Student: The target is a DUF5615 domain-containing protein from Nitrososphaerota: MKKKYMTDAHLSGLAKELKAKGIDCETVHRRMRGNDDSSVKISDPEIVKFLSGKKGLTLITLDSELAEYCAQLHIPCIRVQDIVASYIDLSL

The starting nanobody, numbered sequentially along its chain, is: QVQLVESGGALVQPGGSLRLSCAASGFTLSGKIVRWYRQAPGKEREWVAGMYLRYGITSYEDSVKGRFTISRDDARNTVYLQMNSLKPEDTAVYYCNVYRSYNYWGQGTQVTVSS

Predicted complex (target, then binder):
């Protein structure tokens, strides 16, 4: 099954870079609303609800609270800070 | 004292139905995320379903999706797991769980699906 990804709105640059590498990745606005208009906010509960109904979709986010909700509901989620820290081998 | 108590476990035949209850005392479940786990003999405890009570958002492990439904009764401070189309592989001790600075677990309720 091919994995798909969705970023929060302020990671649109990351979404573009991942797409250029052949990864199926879009912003929350593109996947949920069909456009790139980030002027209309999508709430955390809406994002969680959308993700809970999808198979093979993973959230990529900088939002620790959103990531925690996903973790508690067993919704696939990458918190960017964790990946960066792991790569740099930061000790905190 | 904070406590979670599961009930409703029983012996049922394959294809049967059962409703489990998770009643909380010492705190209010509303606004929390309540999760159901299960543990079969010789296996690790596995997540089954969860509900974010404030928003009514639910999620289910793939093998139970479409067969199990989580619901709530705020007046009784209770969450339910309705289990339909039960299979022998659903046999396990079922636990409910809430995270409130620590993970709180009930003592579990035994579900046995056997012909």
């Amino acid at each position: 099954m091919k994995k798909k990804y969705m970023t929060d709105a302020h990671l649109s640059g990351l979404a573009k870079e991942l797409k250029a590498k052949g990864i199926d990745c879009e912003t929350v606005h593109r996947r949920m609303r069909g456009n790139d208009d980030s002027s209309v906010k999508i709430s955390d509960p809406e994002i969680v609800k959308f993700l809970s109904g999808k198979k093979g979709l993973t959230l990529i986010t900088l939002d620790s609270e959103l990531a925690e909700y996903c973790a508690q509901l067993h919704i696939p989620c990458i918190r960017v800070q964790d990946i960066v820290a792991s790569y740099i081998d930061l000790s905190l | 004292q904070v406590q979670l108590v599961e009930s409703g476990g029983a012996l049922v035949q394959p294809g049967g139905s059962l409703r489990l209850s998770c009643a909380a005392s010492g705190f209010t479940l509303s606004g929390k995320i309540v999760r159901w786990y299960r543990q079969a003999p010789g296996k690790e405890r596995e997540w089954v379903a969860g509900m974010y009570l404030r928003y009514g958002i639910t999620s289910y492990e793939d093998s139970v999706k479409g067969r199990f439904t989580i619901s709530r009764d705020d007046a009784r401070n209770t969450v339910y797991l309705q289990m339909n189309s039960l299979k022998p592989e659903d046999t396990a001790v079922y636990y409910c769980n809430v995270y409130r600075s620590y993970n709180y677990w009930g003592q579990g309720t035994q579900v046995t699906v056997s012909s």

Where do they meet?

Tutor: At target helix residues P45, V48, K49, Y69, Q72 and L73, and loop residue H74. The binder uses I33 and R35 in CDR1, framework W47, and Y52, Y55, I57 and S59 in CDR2. These structures and binding effects, however plausible, are computed rather than measured.

Student: Does R35Y leave binding unchanged?

Tutor: No, predicted binding drops sharply. R35 rests against target Q72, whereas tyrosine yields no reliable pose. A rigid ring may fit poorly there.

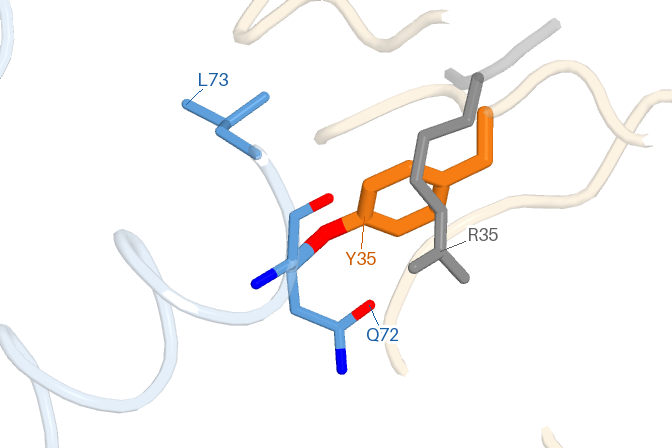
R35Y near target Q72 and L73, with the old side chain gray, the new one orange and target residues blue. Throughout, dashed lines are the polar contacts of just the one model drawn; only those that persist from model to model count as bonds in the text.

Student: Would K32E count as affinity-maturing?

Tutor: Yes, predicted affinity rises, making this the best design so far. Neither side chain at this CDR1 position steadily touches the target, so contacts don't explain it. The charge reversal might act indirectly.

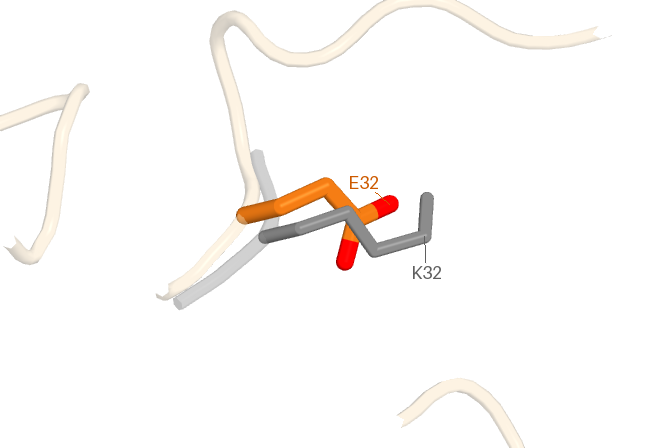
K32E, with no target residue close enough to draw.

Student: How would R35N fare against that design?

Tutor: Likely worse. Asparagine trades arginine's packing on target Q72 for a hydrogen bond to its backbone. Binder Y37 also bonds to target H74, and binder T58's backbone to target S52, but extra hydrogen bonds evidently don't guarantee improvement.

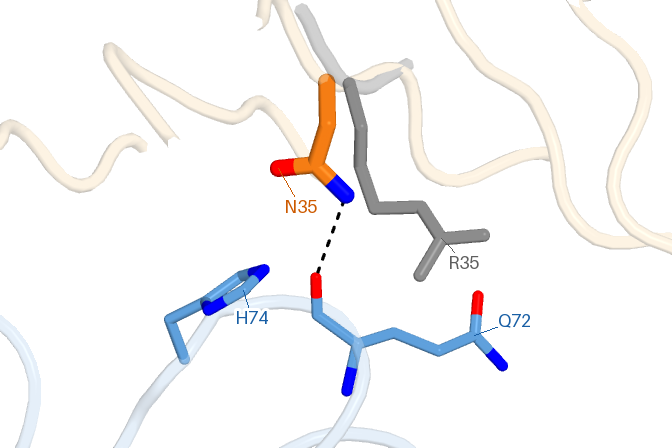
R35N near target Q72 and H74.

Student: Which is predicted to bind more strongly, I33L+I57S or the best design so far?

Tutor: The latter, by a wide predicted margin. I33 lies against target Y69, Q72 and L73, and I57 against P45, V48 and K49. The variant finds no convincing pose. Lost hydrophobic packing is plausible, but this round cannot separate the edits.

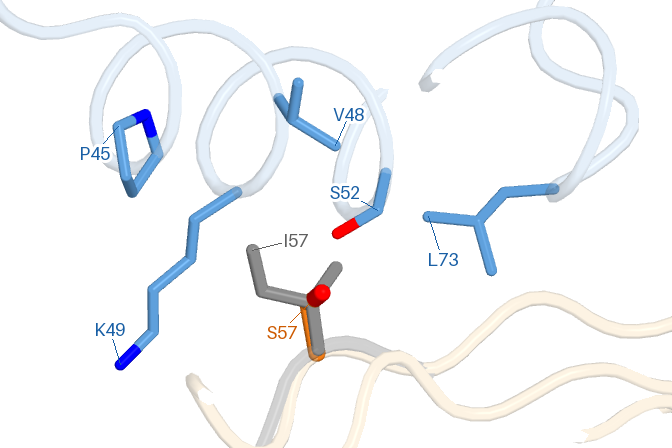
I57S laid onto the earlier pose, near target P45, V48 and K49.

Student: Is binding preserved with I33L+R35L?

Tutor: No, it is predicted to be much reduced. Both leucines keep their predecessors' partners, and binder Y99 even gains a hydrogen bond to target E68. The contacts don't account for the loss.

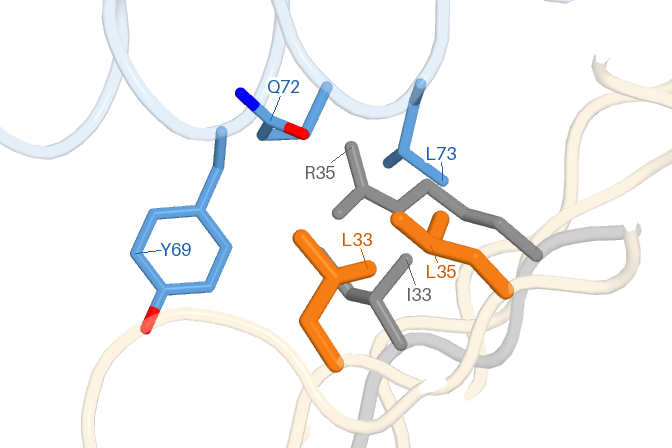
I33L+R35L near target Y69, Q72 and L73.

Student: Does G56S leave binding unchanged?

Tutor: Yes, about unchanged in the prediction. Neither glycine nor serine at this CDR2 position holds a target contact. G56 stays.

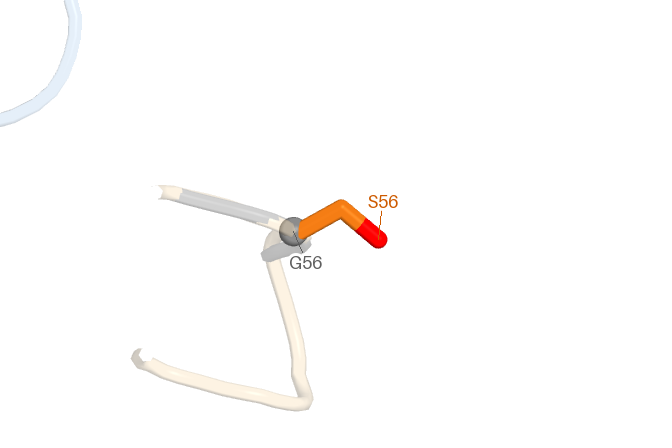
G56S, with no target residue close enough to draw.

Student: Would S59H mature affinity?

Tutor: No, it erodes predicted affinity. Serine packs against target L73 and hydrogen-bonds to its backbone. Histidine keeps that bond and adds one to H74's backbone, but packs against target S52 and I75 instead. The smaller residue may sit better beside L73.

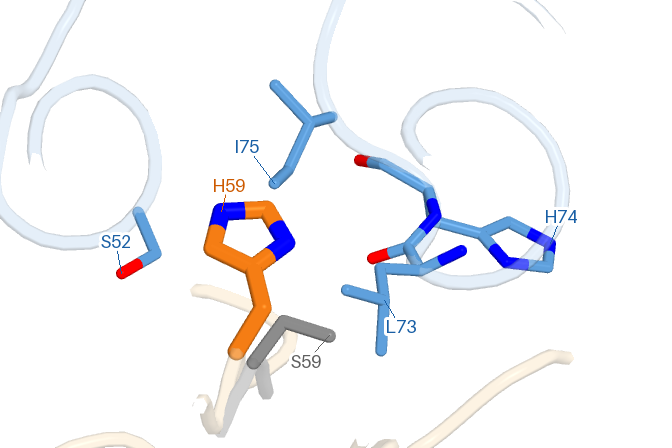
S59H near target S52, L73, H74 and I75.

Student: How would the binder fare with I57F+Y99T?

Tutor: Likely far worse, with no dependable pose. Phenylalanine may be too bulky for I57's place against target P45, V48 and K49. However, CDR3's Y99, which only grazes target Q72, also changes, so the cause is unresolved.

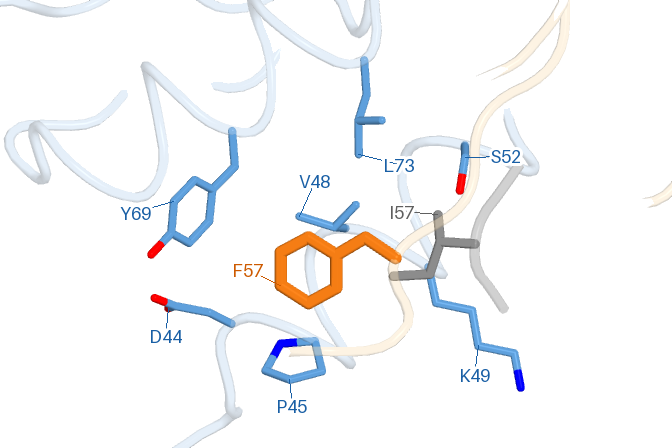
I57F near target P45, V48 and K49.

Student: How does Y55R rank against the best design so far?

Tutor: The existing design appears much stronger in the prediction. Y55 leans on target P45, and arginine gives no settled pose. Aromatic rings pair well with proline, which a flexible, charged chain may not reproduce.

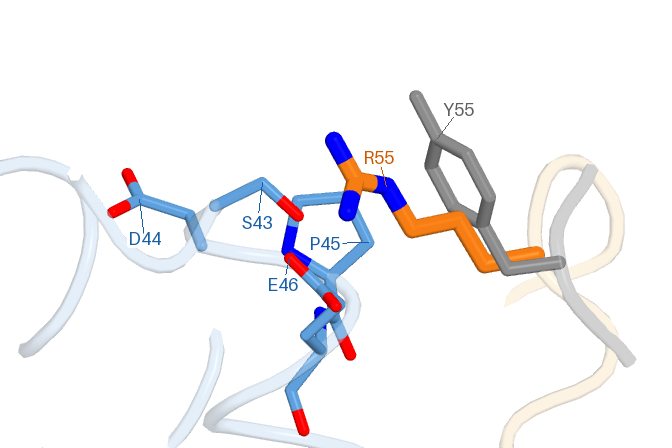
Y55R laid onto the earlier pose, near target D44, P45 and E46.

Student: Is binding preserved with G50K?

Tutor: No, it falls steeply in the prediction, and no clear pose emerges. CDR2's G50 just brushes target L73, probably leaving too little room for lysine.

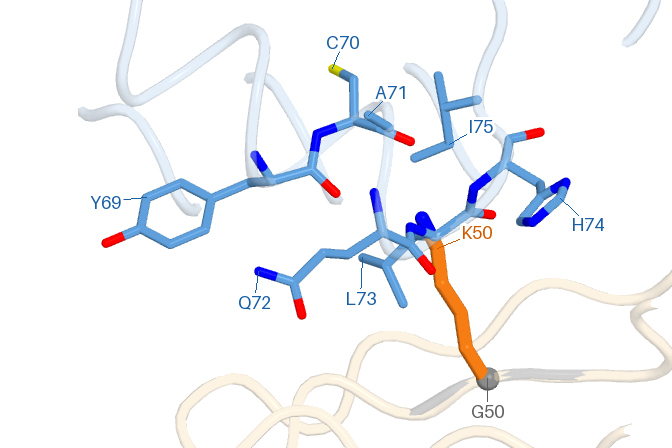
G50K laid onto the earlier pose, near target Y69, Q72, L73 and H74.

Student: Does R35H leave binding unchanged?

Tutor: No, computed binding goes far down. Arginine's contact with target Q72 gives way to an uncertain pose. Like tyrosine, histidine lacks arginine's flexible reach and dependable positive charge, either of which might matter.

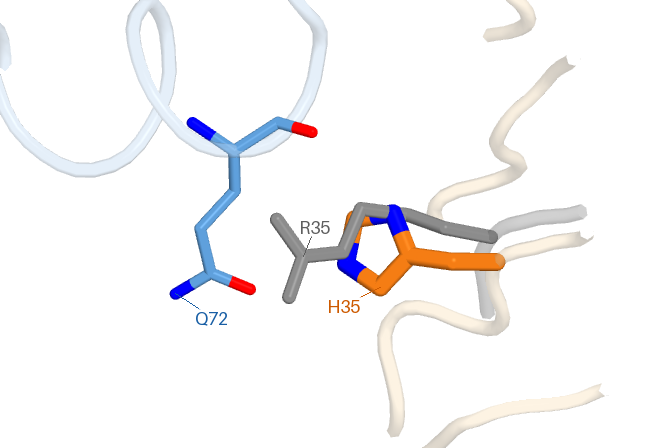
R35H near target Q72.

Student: Would Y55M be an affinity-maturing edit?

Tutor: No, predicted affinity erodes badly, and no trustworthy pose remains. Methionine is hydrophobic but has no flat face for target P45. Together with the arginine result, this suggests the ring matters.

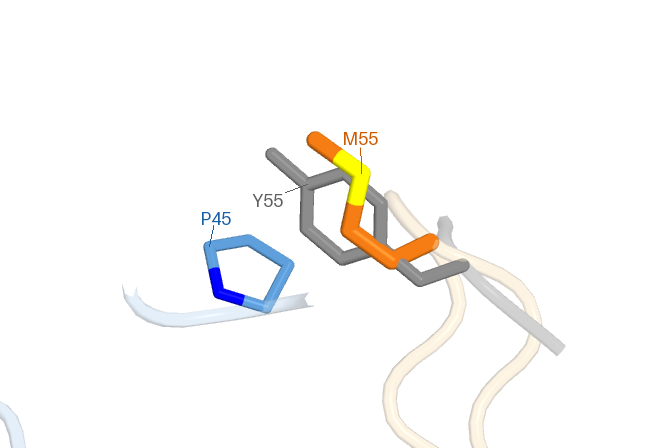
Y55M near target P45.

Student: How would the binder fare with Y52F?

Tutor: Likely better, and it becomes the best design so far, retaining K32E. Both rings pack against target Y69. Tyrosine's starting hydrogen bond to Y69 is already absent in the K32E design, so removing the hydroxyl may spare an unpaired polar group.

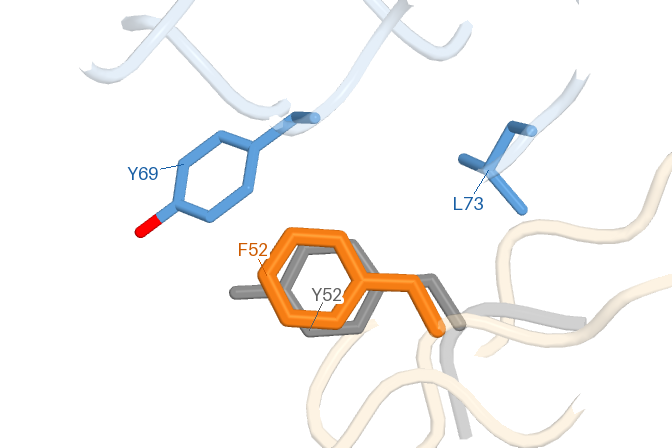
Y52F near target Y69 and L73.

Student: How does I57S alone rank against that design?

Tutor: The isoleucine version is predicted to bind far more strongly. Serine gives no credible pose, now without I33L to confuse matters. It is probably too small and polar to cover target P45, V48 and the hydrocarbon stretch of K49.

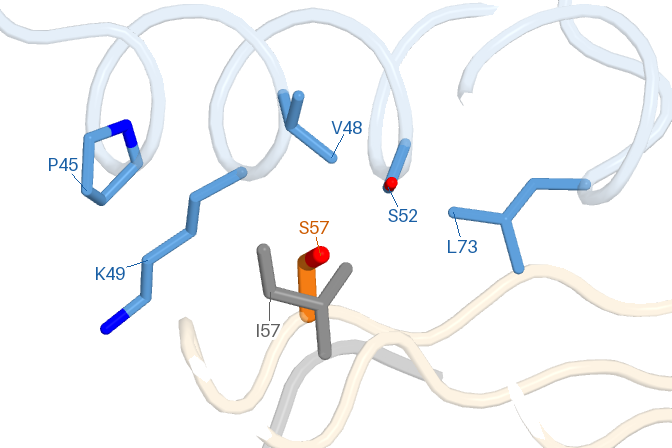
I57S near target P45, V48 and K49.

Student: Is binding preserved with R35Q?

Tutor: No, modelled binding is greatly reduced. Glutamine still touches target Q72, and binder W47 gains packing on target L73 and a hydrogen bond to H74. Contacts don't explain this, though every replacement for R35 gives up its charge.

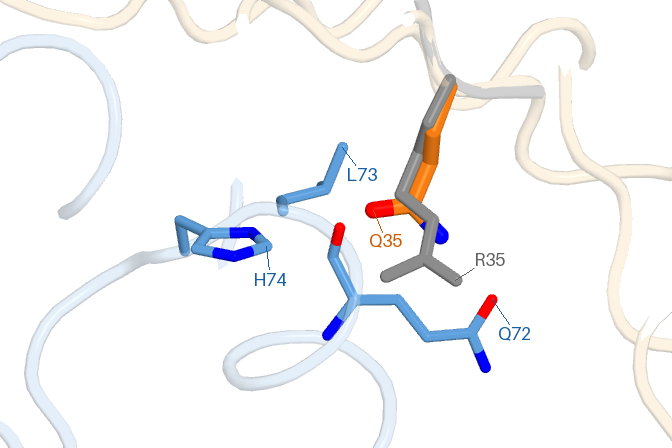
R35Q near target Q72, L73 and H74.

Student: Does F52L+I57M leave binding unchanged?

Tutor: No, predicted binding plunges, leaving no well-defined pose. The ring against target Y69 and the branched chain against P45, V48 and K49 are both replaced. Hydrophobicity alone seems insufficient, though either edit could be responsible.

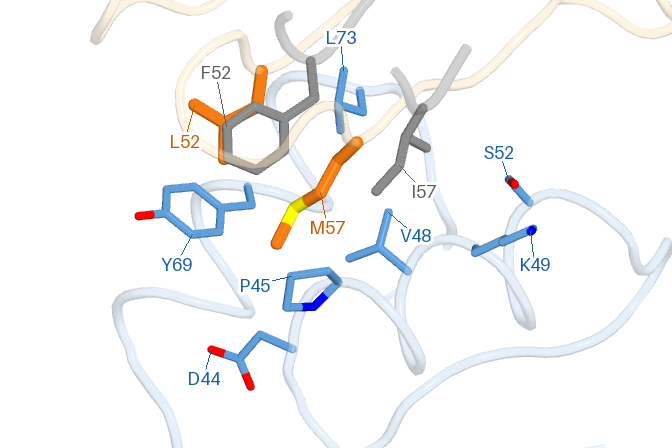
F52L+I57M near target P45, V48, K49 and Y69.

Student: Would F52D+S101G mature affinity?

Tutor: Yes, in the prediction, giving a new best design so far. Aspartate still packs against target Y69 and adds a hydrogen bond, plausibly accepting it from the tyrosine hydroxyl. Binder W47 bonds to target H74 and binder I57 reaches target L73, while R35 leaves Q72. CDR3 position 101 has no steady contact before or after, but this round cannot divide the credit.

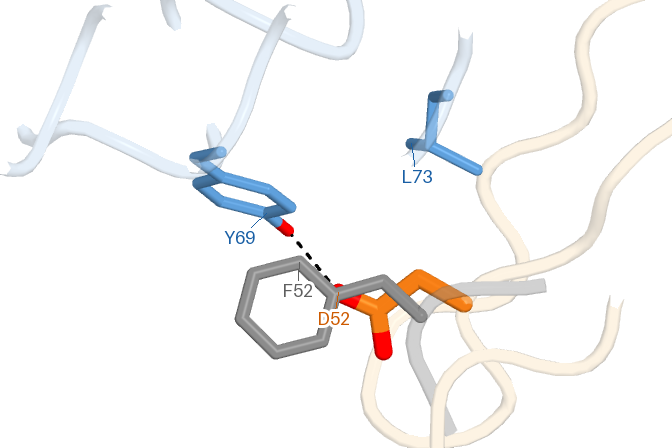
F52D near target Y69 and L73.

Student: How would that design fare with D52Y?

Tutor: Likely far worse. Tyrosine packs against target Y69 without the hydrogen bond, and I57 loses target L73, although R35 regains Q72. Since G101 is unchanged, this isolates a preference for aspartate over tyrosine here.

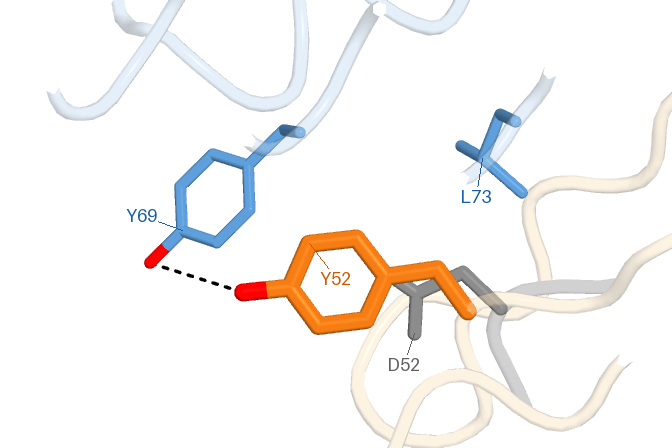
D52Y near target Y69 and L73.

Student: Which is expected to bind more strongly, D52T+S59I or the best design so far?

Tutor: The latter is predicted to be much stronger, and the variant has no reliable pose. Threonine may not reproduce aspartate's bond to target Y69, and isoleucine's side chain cannot hydrogen-bond to L73's backbone. Their effects are not separated.

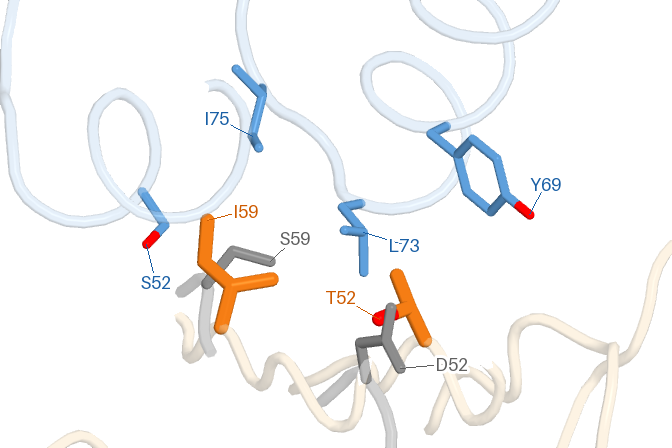
D52T+S59I near target S52, Y69, L73 and I75.

Student: Which design is best overall?

Tutor: The one carrying K32E+Y52D+S101G. It is predicted to bind far better than the start, with moderate confidence in its interface: QVQLVESGGALVQPGGSLRLSCAASGFTLSGEIVRWYRQAPGKEREWVAGMDLRYGITSYEDSVKGRFTISRDDARNTVYLQMNSLKPEDTAVYYCNVYRGYNYWGQGTQVTVSS

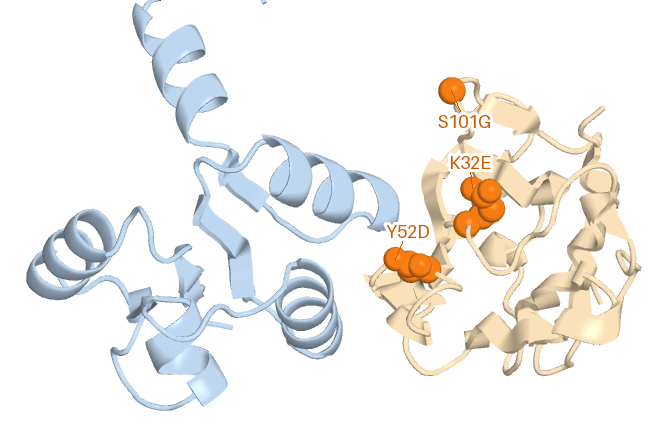
The final complex, with the target pale blue, the binder pale orange and side chains that differ from the start as orange spheres.

Student: What does this target want from a binder?

Tutor: The predictions favor hydrophobic packing with a few well-placed hydrogen bonds. Binder I57 covers target P45, V48, K49 and L73, and the Y55 ring rests on P45. Binder I33 lies across target Y69, Q72 and L73, though it is never changed alone. For hydrogen bonds, the predictions favor aspartate at binder position 52 facing target Y69 and a small serine at 59 facing L73's backbone, with binder W47 engaging target H74.

They also favor E32 and keeping R35, although neither steadily touches the target in the final design. They argue against lysine's bulk at binder position 50, losing the ring at 55, shrinking 57 to serine, enlarging 59, and assuming that more contacts mean higher predicted affinity.